# Substitutions in a minibinder designed against SecB

The target was the preprotein translocase subunit SecB from Hazenella coriacea.

Target sequence: MNMKQTFDWLVSHAEFKEVELVSLMCSQNKQLVDSLGNVHISIDYTSLEMVQDGYEWMFPVRFCIRAYHGEQGDPPPEENHLFCIEFVLDCIYSLDIEEECSTSHPKKIDQSLPEQQVLSNVWPYARELVSNLTIRMGFPPLMIPPLKQAT

Starting binder sequence: QRLRETEVVPDLLDPDASSLEVDGDVTPLPDGLYDVRQRVTVFDADGDALEERDYDFEIEIRRRR

In silico complex, binder last:
Amino acid sequence: MNMKQTFDWLVSHAEFKEVELVSLMCSQNKQLVDSLGNVHISIDYTSLEMVQDGYEWMFPVRFCIRAYHGEQGDPPPEENHLFCIEFVLDCIYSLDIEEECSTSHPKKIDQSLPEQQVLSNVWPYARELVSNLTIRMGFPPLMIPPLKQAT
Amino acid sequence: QRLRETEVVPDLLDPDASSLEVDGDVTPLPDGLYDVRQRVTVFDADGDALEERDYDFEIEIRRRR
Repeated sequence: MNMKQTFDWLVSHAEFKEVELVSLMCSQNKQLVDSLGNVHISIDYTSLEMVQDGYEWMFPVRFCIRAYHGEQGDPPPEENHLFCIEFVLDCIYSLDIEEECSTSHPKKIDQSLPEQQVLSNVWPYARELVSNLTIRMGFPPLMIPPLKQAT
Repeated sequence: QRLRETEVVPDLLDPDASSLEVDGDVTPLPDGLYDVRQRVTVFDADGDALEERDYDFEIEIRRRR
């Protein structure tokens, strides 16, 4: 079995365990709300460095959601955002290999291979968190679109 | 495509509010853009509508390095 097949086999045997909220920051500038202005929402996500702790693999994903009024298509400076929501979710997998495996897995997992799997597991959690936070901040609930594989 | 969600609304916005319902249409656009039309209805504890508002906004989803 070559190294690529070994990585594929390990990833295919990883069992999704849970999603944990690692950090959260929210801010808002309600005084900037303009009922006649168009609202633009940017949702940025970043796959952070994977962390391995024994037979658990933690794939952190950082999300940054920013809302602002658009004018001439240029985004405003950060202090002019209606709200900003930033959080990190850890997607946690376990590898349930029978007793043959205490060998060290390569600590490097090709992030291009697992990223879409990780995203499919964290996206519903991010969607629910953002909806809840926007309501609590006094904004209309923000319903993030479902994740599509082609995007 | 329609999105639908019902949540309990905190009293901070309207003391009579008990729940809300979101009914929206999402239209995908090129390059990770989405046009979203969203109708939010707020209900009291008896299920009577207190307020209904329509919202339009654009969402951009971006992968960052």

All structures were predicted, and all effects were calculated from their interfaces rather than measured.

## 1. E58S

Binder Glu58, in the fourth strand, paired with the target's backbone at Val39 and Ile41, and both packed against and hydrogen-bonded to its His40. E58S was computed to be favorable and became the current lead. Serine lost the packing but kept the hydrogen bonds, suggesting that a small polar group sufficed, although the contacts did not explain the gain.

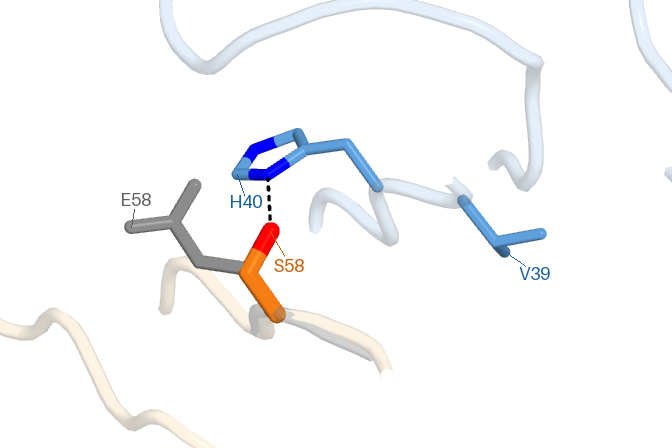
E58S near Val39 and His40, with the old side chain gray, the new one orange and target residues blue. Dashes in these pictures mark polar contacts in a single prediction; a bond that most other predictions lack is treated as absent in the text.

## 2. V26W

Val26, in the binder's second strand, had no persistent target contact in the current lead. V26W was predicted to weaken binding and was dropped. Tryptophan only grazed target Ala150, and the binder shifted, pulling its Leu20 and Val22 off target Pro141. New contacts around target Tyr45, Gln116 and Leu119 apparently did not compensate.

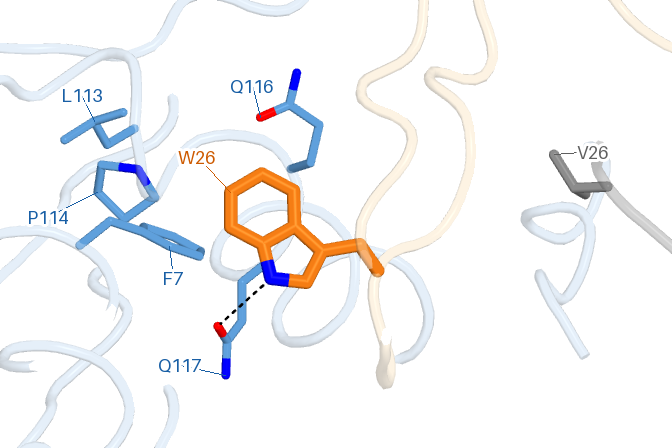
V26W near target Phe7, Leu113, Pro114, Gln116 and Gln117, with the old binder overlaid on the new pose.

## 3. E60A

Binder Glu60 hydrogen-bonded to target His40 and paired with the backbone of Ile41 and Ile43. The predicted effect of E60A was neutral, and the lead was unchanged. Alanine lost the histidine bond but preserved the pairing, suggesting that this position contributed mainly through its backbone.

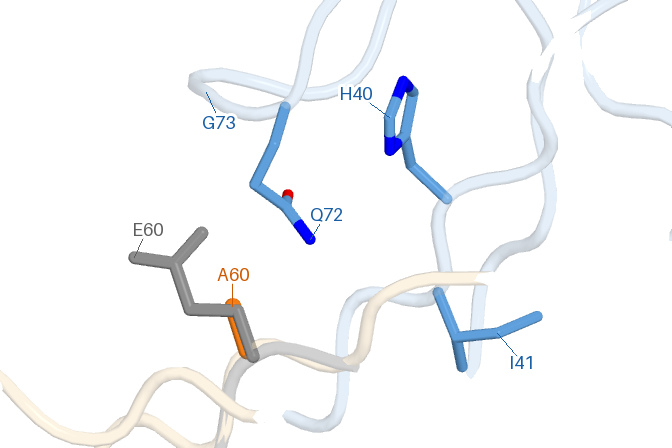
E60A beside target His40, Ile41, Gln72 and Gly73.

## 4. E7F

Glu7, in the binder's first strand, only brushed the target helix at Ser131, Asn132 and Ile135. E7F was predicted to strengthen binding and was carried forward. Phenylalanine packed against target Ser131, Ile135, Pro141 and Met143, while binder Leu13 also reached Ile135. An aromatic ring probably suited this largely nonpolar patch better than a carboxylate, which is costly to bury.

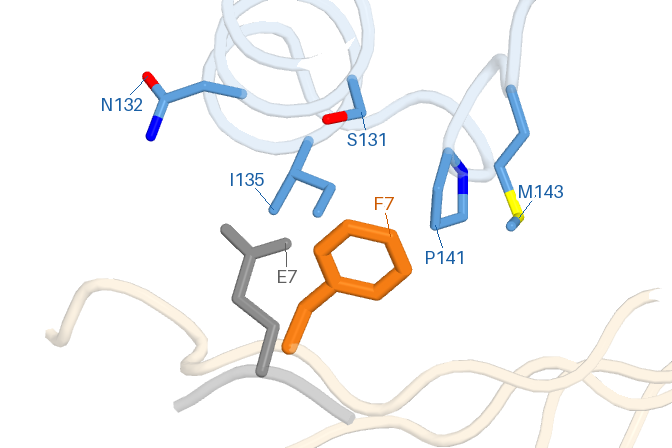
E7F among target Ser131, Asn132, Ile135, Pro141 and Met143.

## 5. Q1M, V26W, F57Y and E60Q

Binder Gln1 and Val26 lacked stable target contacts, Phe57 rested on target Val39, Ile41 and Leu142, and Glu60 bonded to His40 alongside its strand pairing. Together, the substitutions were computed to be favorable, and all four entered the current lead.

Met1 packed against target Pro146, while Trp26 lay on Met143 and Pro145 and hydrogen-bonded to the Met143 backbone. Tyr57 kept its predecessor's packing, and Gln60 kept only the pairing. Fuller coverage of the target's proline-rich loop plausibly helped, but no single substitution could be credited. The contrast with step 2 suggested that the fit of Trp26 depended on the surrounding binder sequence.

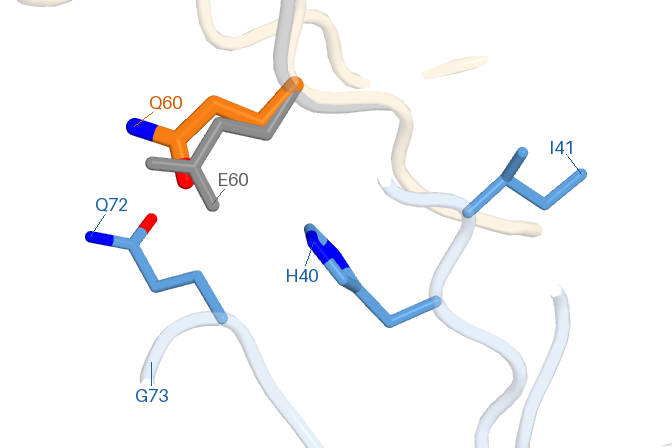
E60Q beside target His40, Ile41, Gln72 and Gly73.

## 6. L20Y, L33F, R64N and R65V

Binder Leu20 packed against target Ile135 and Pro141, and Leu33 against Gln72. In the binder's tail, Arg64 formed a salt bridge with target Asp44, and Arg65 skimmed Thr46. The predicted effect was strongly negative, so the set was discarded.

The binder moved, and Tyr20 held no lasting contact. Asn64 kept backbone pairing with target Tyr45 but lost the salt bridge, while Phe33 and Val65 retained the earlier contacts. Lost nonpolar packing and charge pairing may both have contributed.

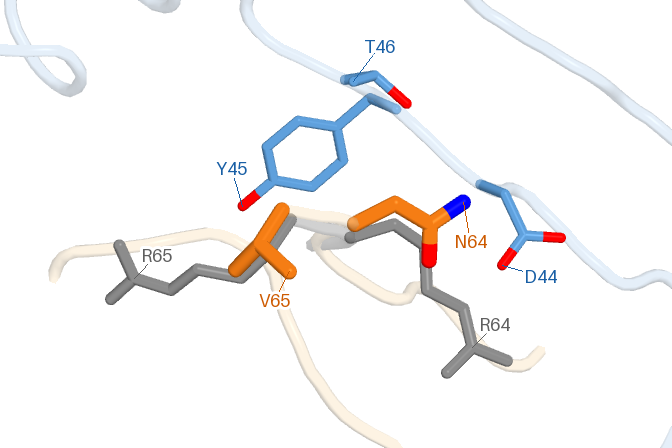
R64N and R65V near target Asp44, Tyr45 and Thr46.

## 7. E5I and L33I

Glu5, in the binder's first strand, formed a salt bridge with target Arg127 and lay against Met143, while third-strand Leu33 touched Gln72. The pair was computed to be unfavorable and was not kept. Ile33 still met Gln72, but Ile5 merely grazed target Ser131 and Ile135, and binder Phe7 lost Ser131 and Met143. Disruption along the first strand was the likelier cause, although neither substitution was tested alone.

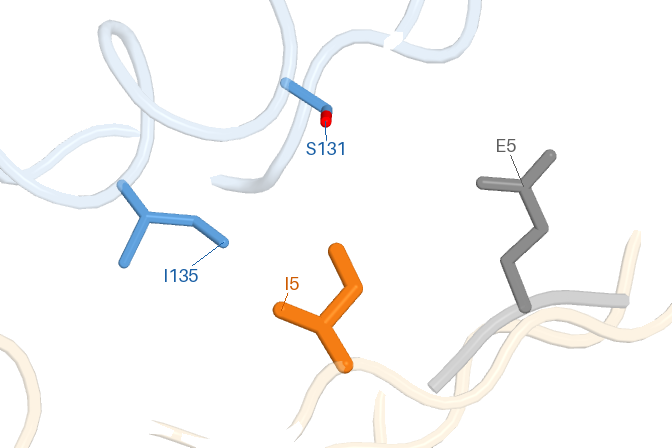
E5I near target Ser131 and Ile135, with the old binder overlaid on the new pose.

## 8. E5Q, F7Q, P10E and L13F

Binder Glu5 engaged target Arg127 and Met143, and Phe7 covered Ser131, Ile135 and Met143. In the following binder loop, Pro10 brushed target Arg136, and Leu13 packed against Ile135 and Arg136. These substitutions were predicted to weaken binding greatly and were rejected.

In a shifted pose, both glutamines touched target Met143, but the salt bridge was gone. Glu10 had no regular partner, and Phe13 barely reached target Lys148. Losing the nonpolar cover over Ile135 probably contributed.

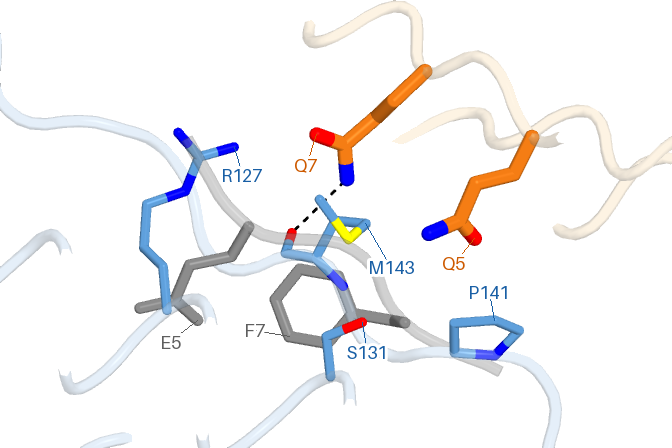
F7Q and E5Q near target Arg127, Ser131, Pro141 and Met143, with the old binder overlaid on the new pose.

## 9. R63V

Arg63, at the end of the binder's fourth strand, lay against target Tyr45 and formed a salt bridge with Glu115. R63V was predicted to be very harmful and was abandoned. The variant could not be placed reliably on the target, so its contacts were unknown. Short, uncharged valine presumably could not replace arginine's combination of reach and positive charge.

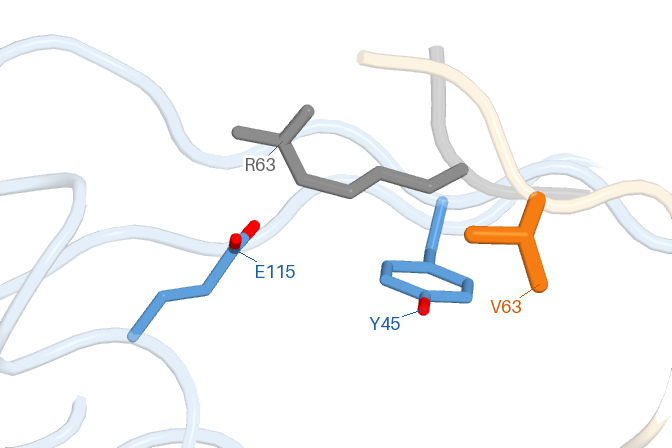
R63V near target Tyr45 and Glu115, with the variant overlaid on the earlier pose.

## 10. F7A

Binder Phe7 sat on target Ser131, Ile135 and Met143. F7A was computed to be highly unfavorable, and phenylalanine stayed. Alanine made no sustained contact, and the binder shifted, with its Met1 and Leu3 leaving target Pro146 and its Leu13 leaving Ile135. The ring therefore appeared to anchor this side of the interface.

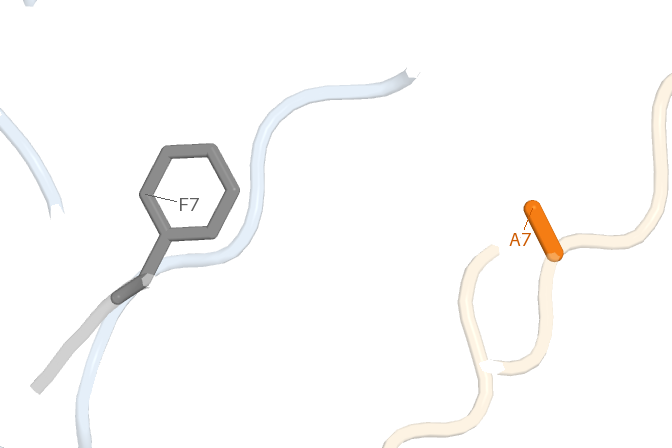
F7A, with the old binder overlaid on the new pose and no target residue close enough to draw.

## 11. V40W

Val40, in the binder's third strand, packed against target Pro141. The predicted effect of V40W was negative, and valine was retained. Tryptophan only skimmed target Pro140, while binder Leu13 and Leu20 both lost Ile135. The indole was probably too bulky for this site and disturbed neighboring packing.

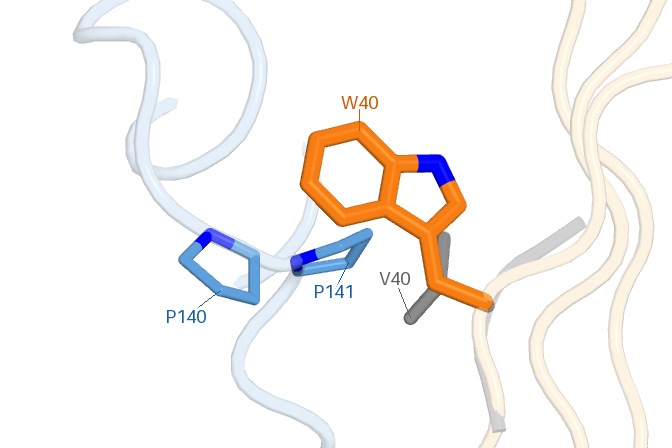
V40W beside target Pro140 and Pro141.

## 12. L3F and L12Y

Leu3, in the binder's first strand, touched target Met143 and Pro146, whereas loop residue Leu12 had no regular partner. The pair was predicted to be helpful and joined the current lead.

Phe3 kept only Met143, and Tyr12 lightly touched target Arg136. Elsewhere, binder Trp26 extended onto target Ile144 and Pro146, and Tyr57 gained a hydrogen bond to the Met143 backbone. The benefit may thus have been indirect, and it could not be assigned to either substitution.

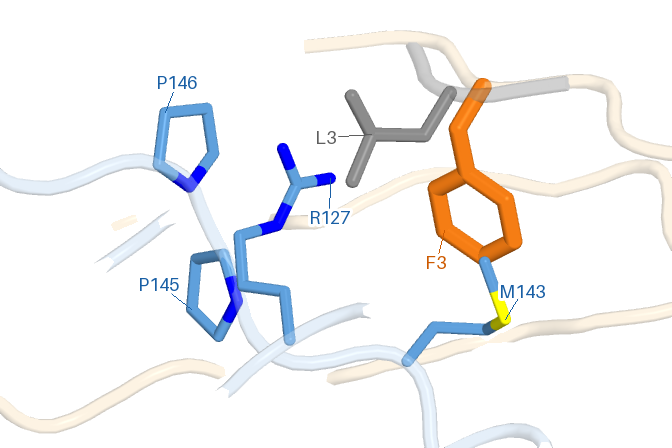
L3F near target Arg127, Met143, Pro145 and Pro146.

## 13. F7Y, Y34H, I59K and R63K

Binder Phe7 occupied the patch around target Ile135, and Tyr34 rested on Pro145. Binder Ile59 packed among target Ile41, Ile43, Leu142 and Pro145, while Arg63 engaged Tyr45 and Glu115. The combination was predicted to weaken binding severely and was set aside. No trustworthy binding arrangement emerged. Placing a charged lysine in the nonpolar site of Ile59 was a plausible cause, though it was not isolated.

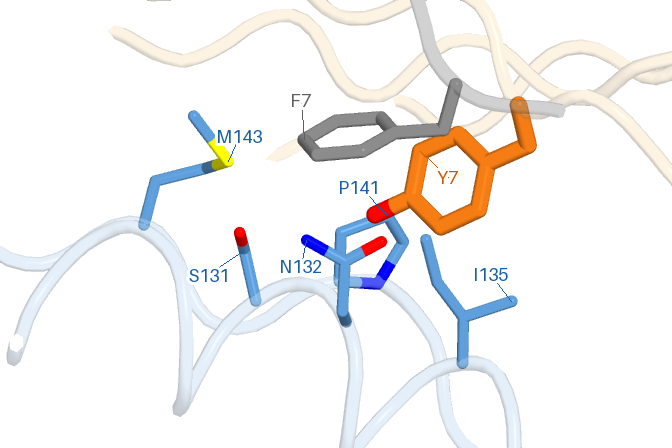
F7Y near target Ser131, Asn132, Ile135, Pro141 and Met143, with the variant overlaid on the earlier pose.

## 14. L29Y

Leu29, in the binder's second strand, made no persistent contact with the target. L29Y was predicted to be harmless but offered no gain, so it was not adopted. Tyrosine also stayed clear of the target, which probably explained the tolerance.

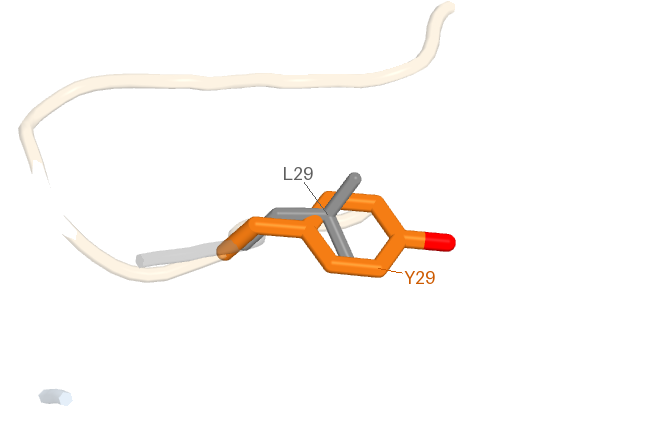
L29Y, with no target residue close enough to draw.

## 15. D56P

Binder Asp56 lay in the fourth strand without a stable target partner. D56P was computed to make little difference, and the current lead stood. Proline likewise made no lasting contact. Although it often disrupts strands, it was perhaps tolerated because it preceded the segment that paired with the target.

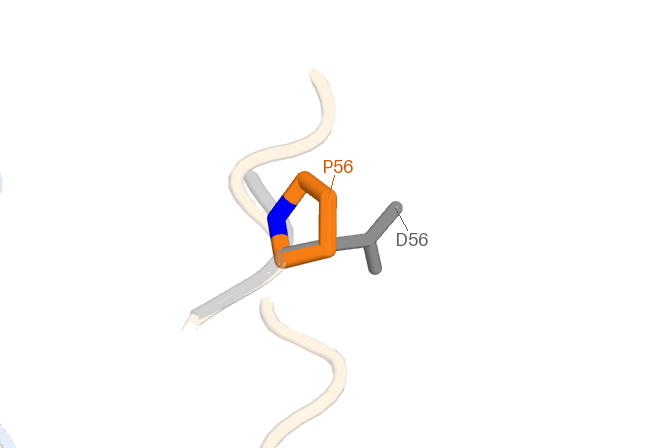
D56P, with no target residue close enough to draw.

## 16. F7Y

Binder Phe7 packed against target Ser131, Ile135, Pro141 and Met143. The predicted effect of F7Y alone was neutral, and it was not carried forward. Tyrosine hydrogen-bonded to Ser131 and added packing on Asn132 but lost Met143, apparently an even exchange. Either ring suited the site, so the loss in step 13 probably required the other substitutions.

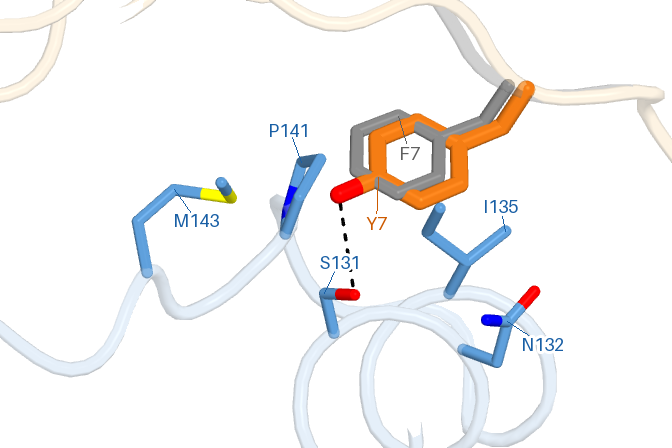
F7Y among target Ser131, Asn132, Ile135, Pro141 and Met143.

## The best design and what the target favored

The lead from step 12 was the best overall, carrying Q1M, L3F, E7F, L12Y, V26W, F57Y, E58S and E60Q. It was predicted to bind far better than the starting design, with a confidently modelled interface.

Final binder sequence: MRFRETFVVPDYLDPDASSLEVDGDWTPLPDGLYDVRQRVTVFDADGDALEERDYDYSIQIRRRR

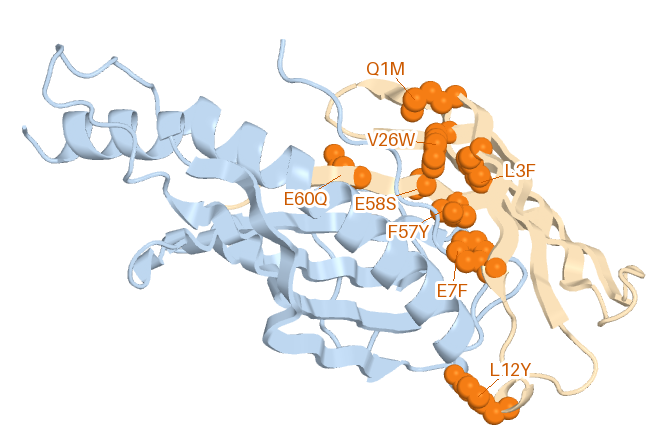
The final complex, with the target pale blue, the binder pale orange and side chains that differ from the start as orange spheres.

The predictions favored a binder strand, residues 58 to 64, paired with the target's backbone from Val39 to Tyr45. Along it, serine sufficed at 58 and alanine was tolerated at 60, while nonpolar Ile59 and Ile61 covered target Ile41, Ile43 and Pro145. Arg63 supplied a long, positive side chain for target Tyr45 and Glu115, and Arg62 and Arg64 complemented Asp44.

Around target Ile135 and the loop from Pro140 to Pro146, the predictions favored an aromatic ring at binder position 7 and a compact nonpolar residue at 40. Binder Leu13, Leu20, Phe3, Tyr34 and, in this sequence context, Trp26 added to that cover.

They argued against stripping the ring from position 7, placing valine at 63 or crowding position 40. Less certainly, since these came only in combinations, they disfavored a charge at 59 and the replacement of Glu5, Leu20 or Arg64.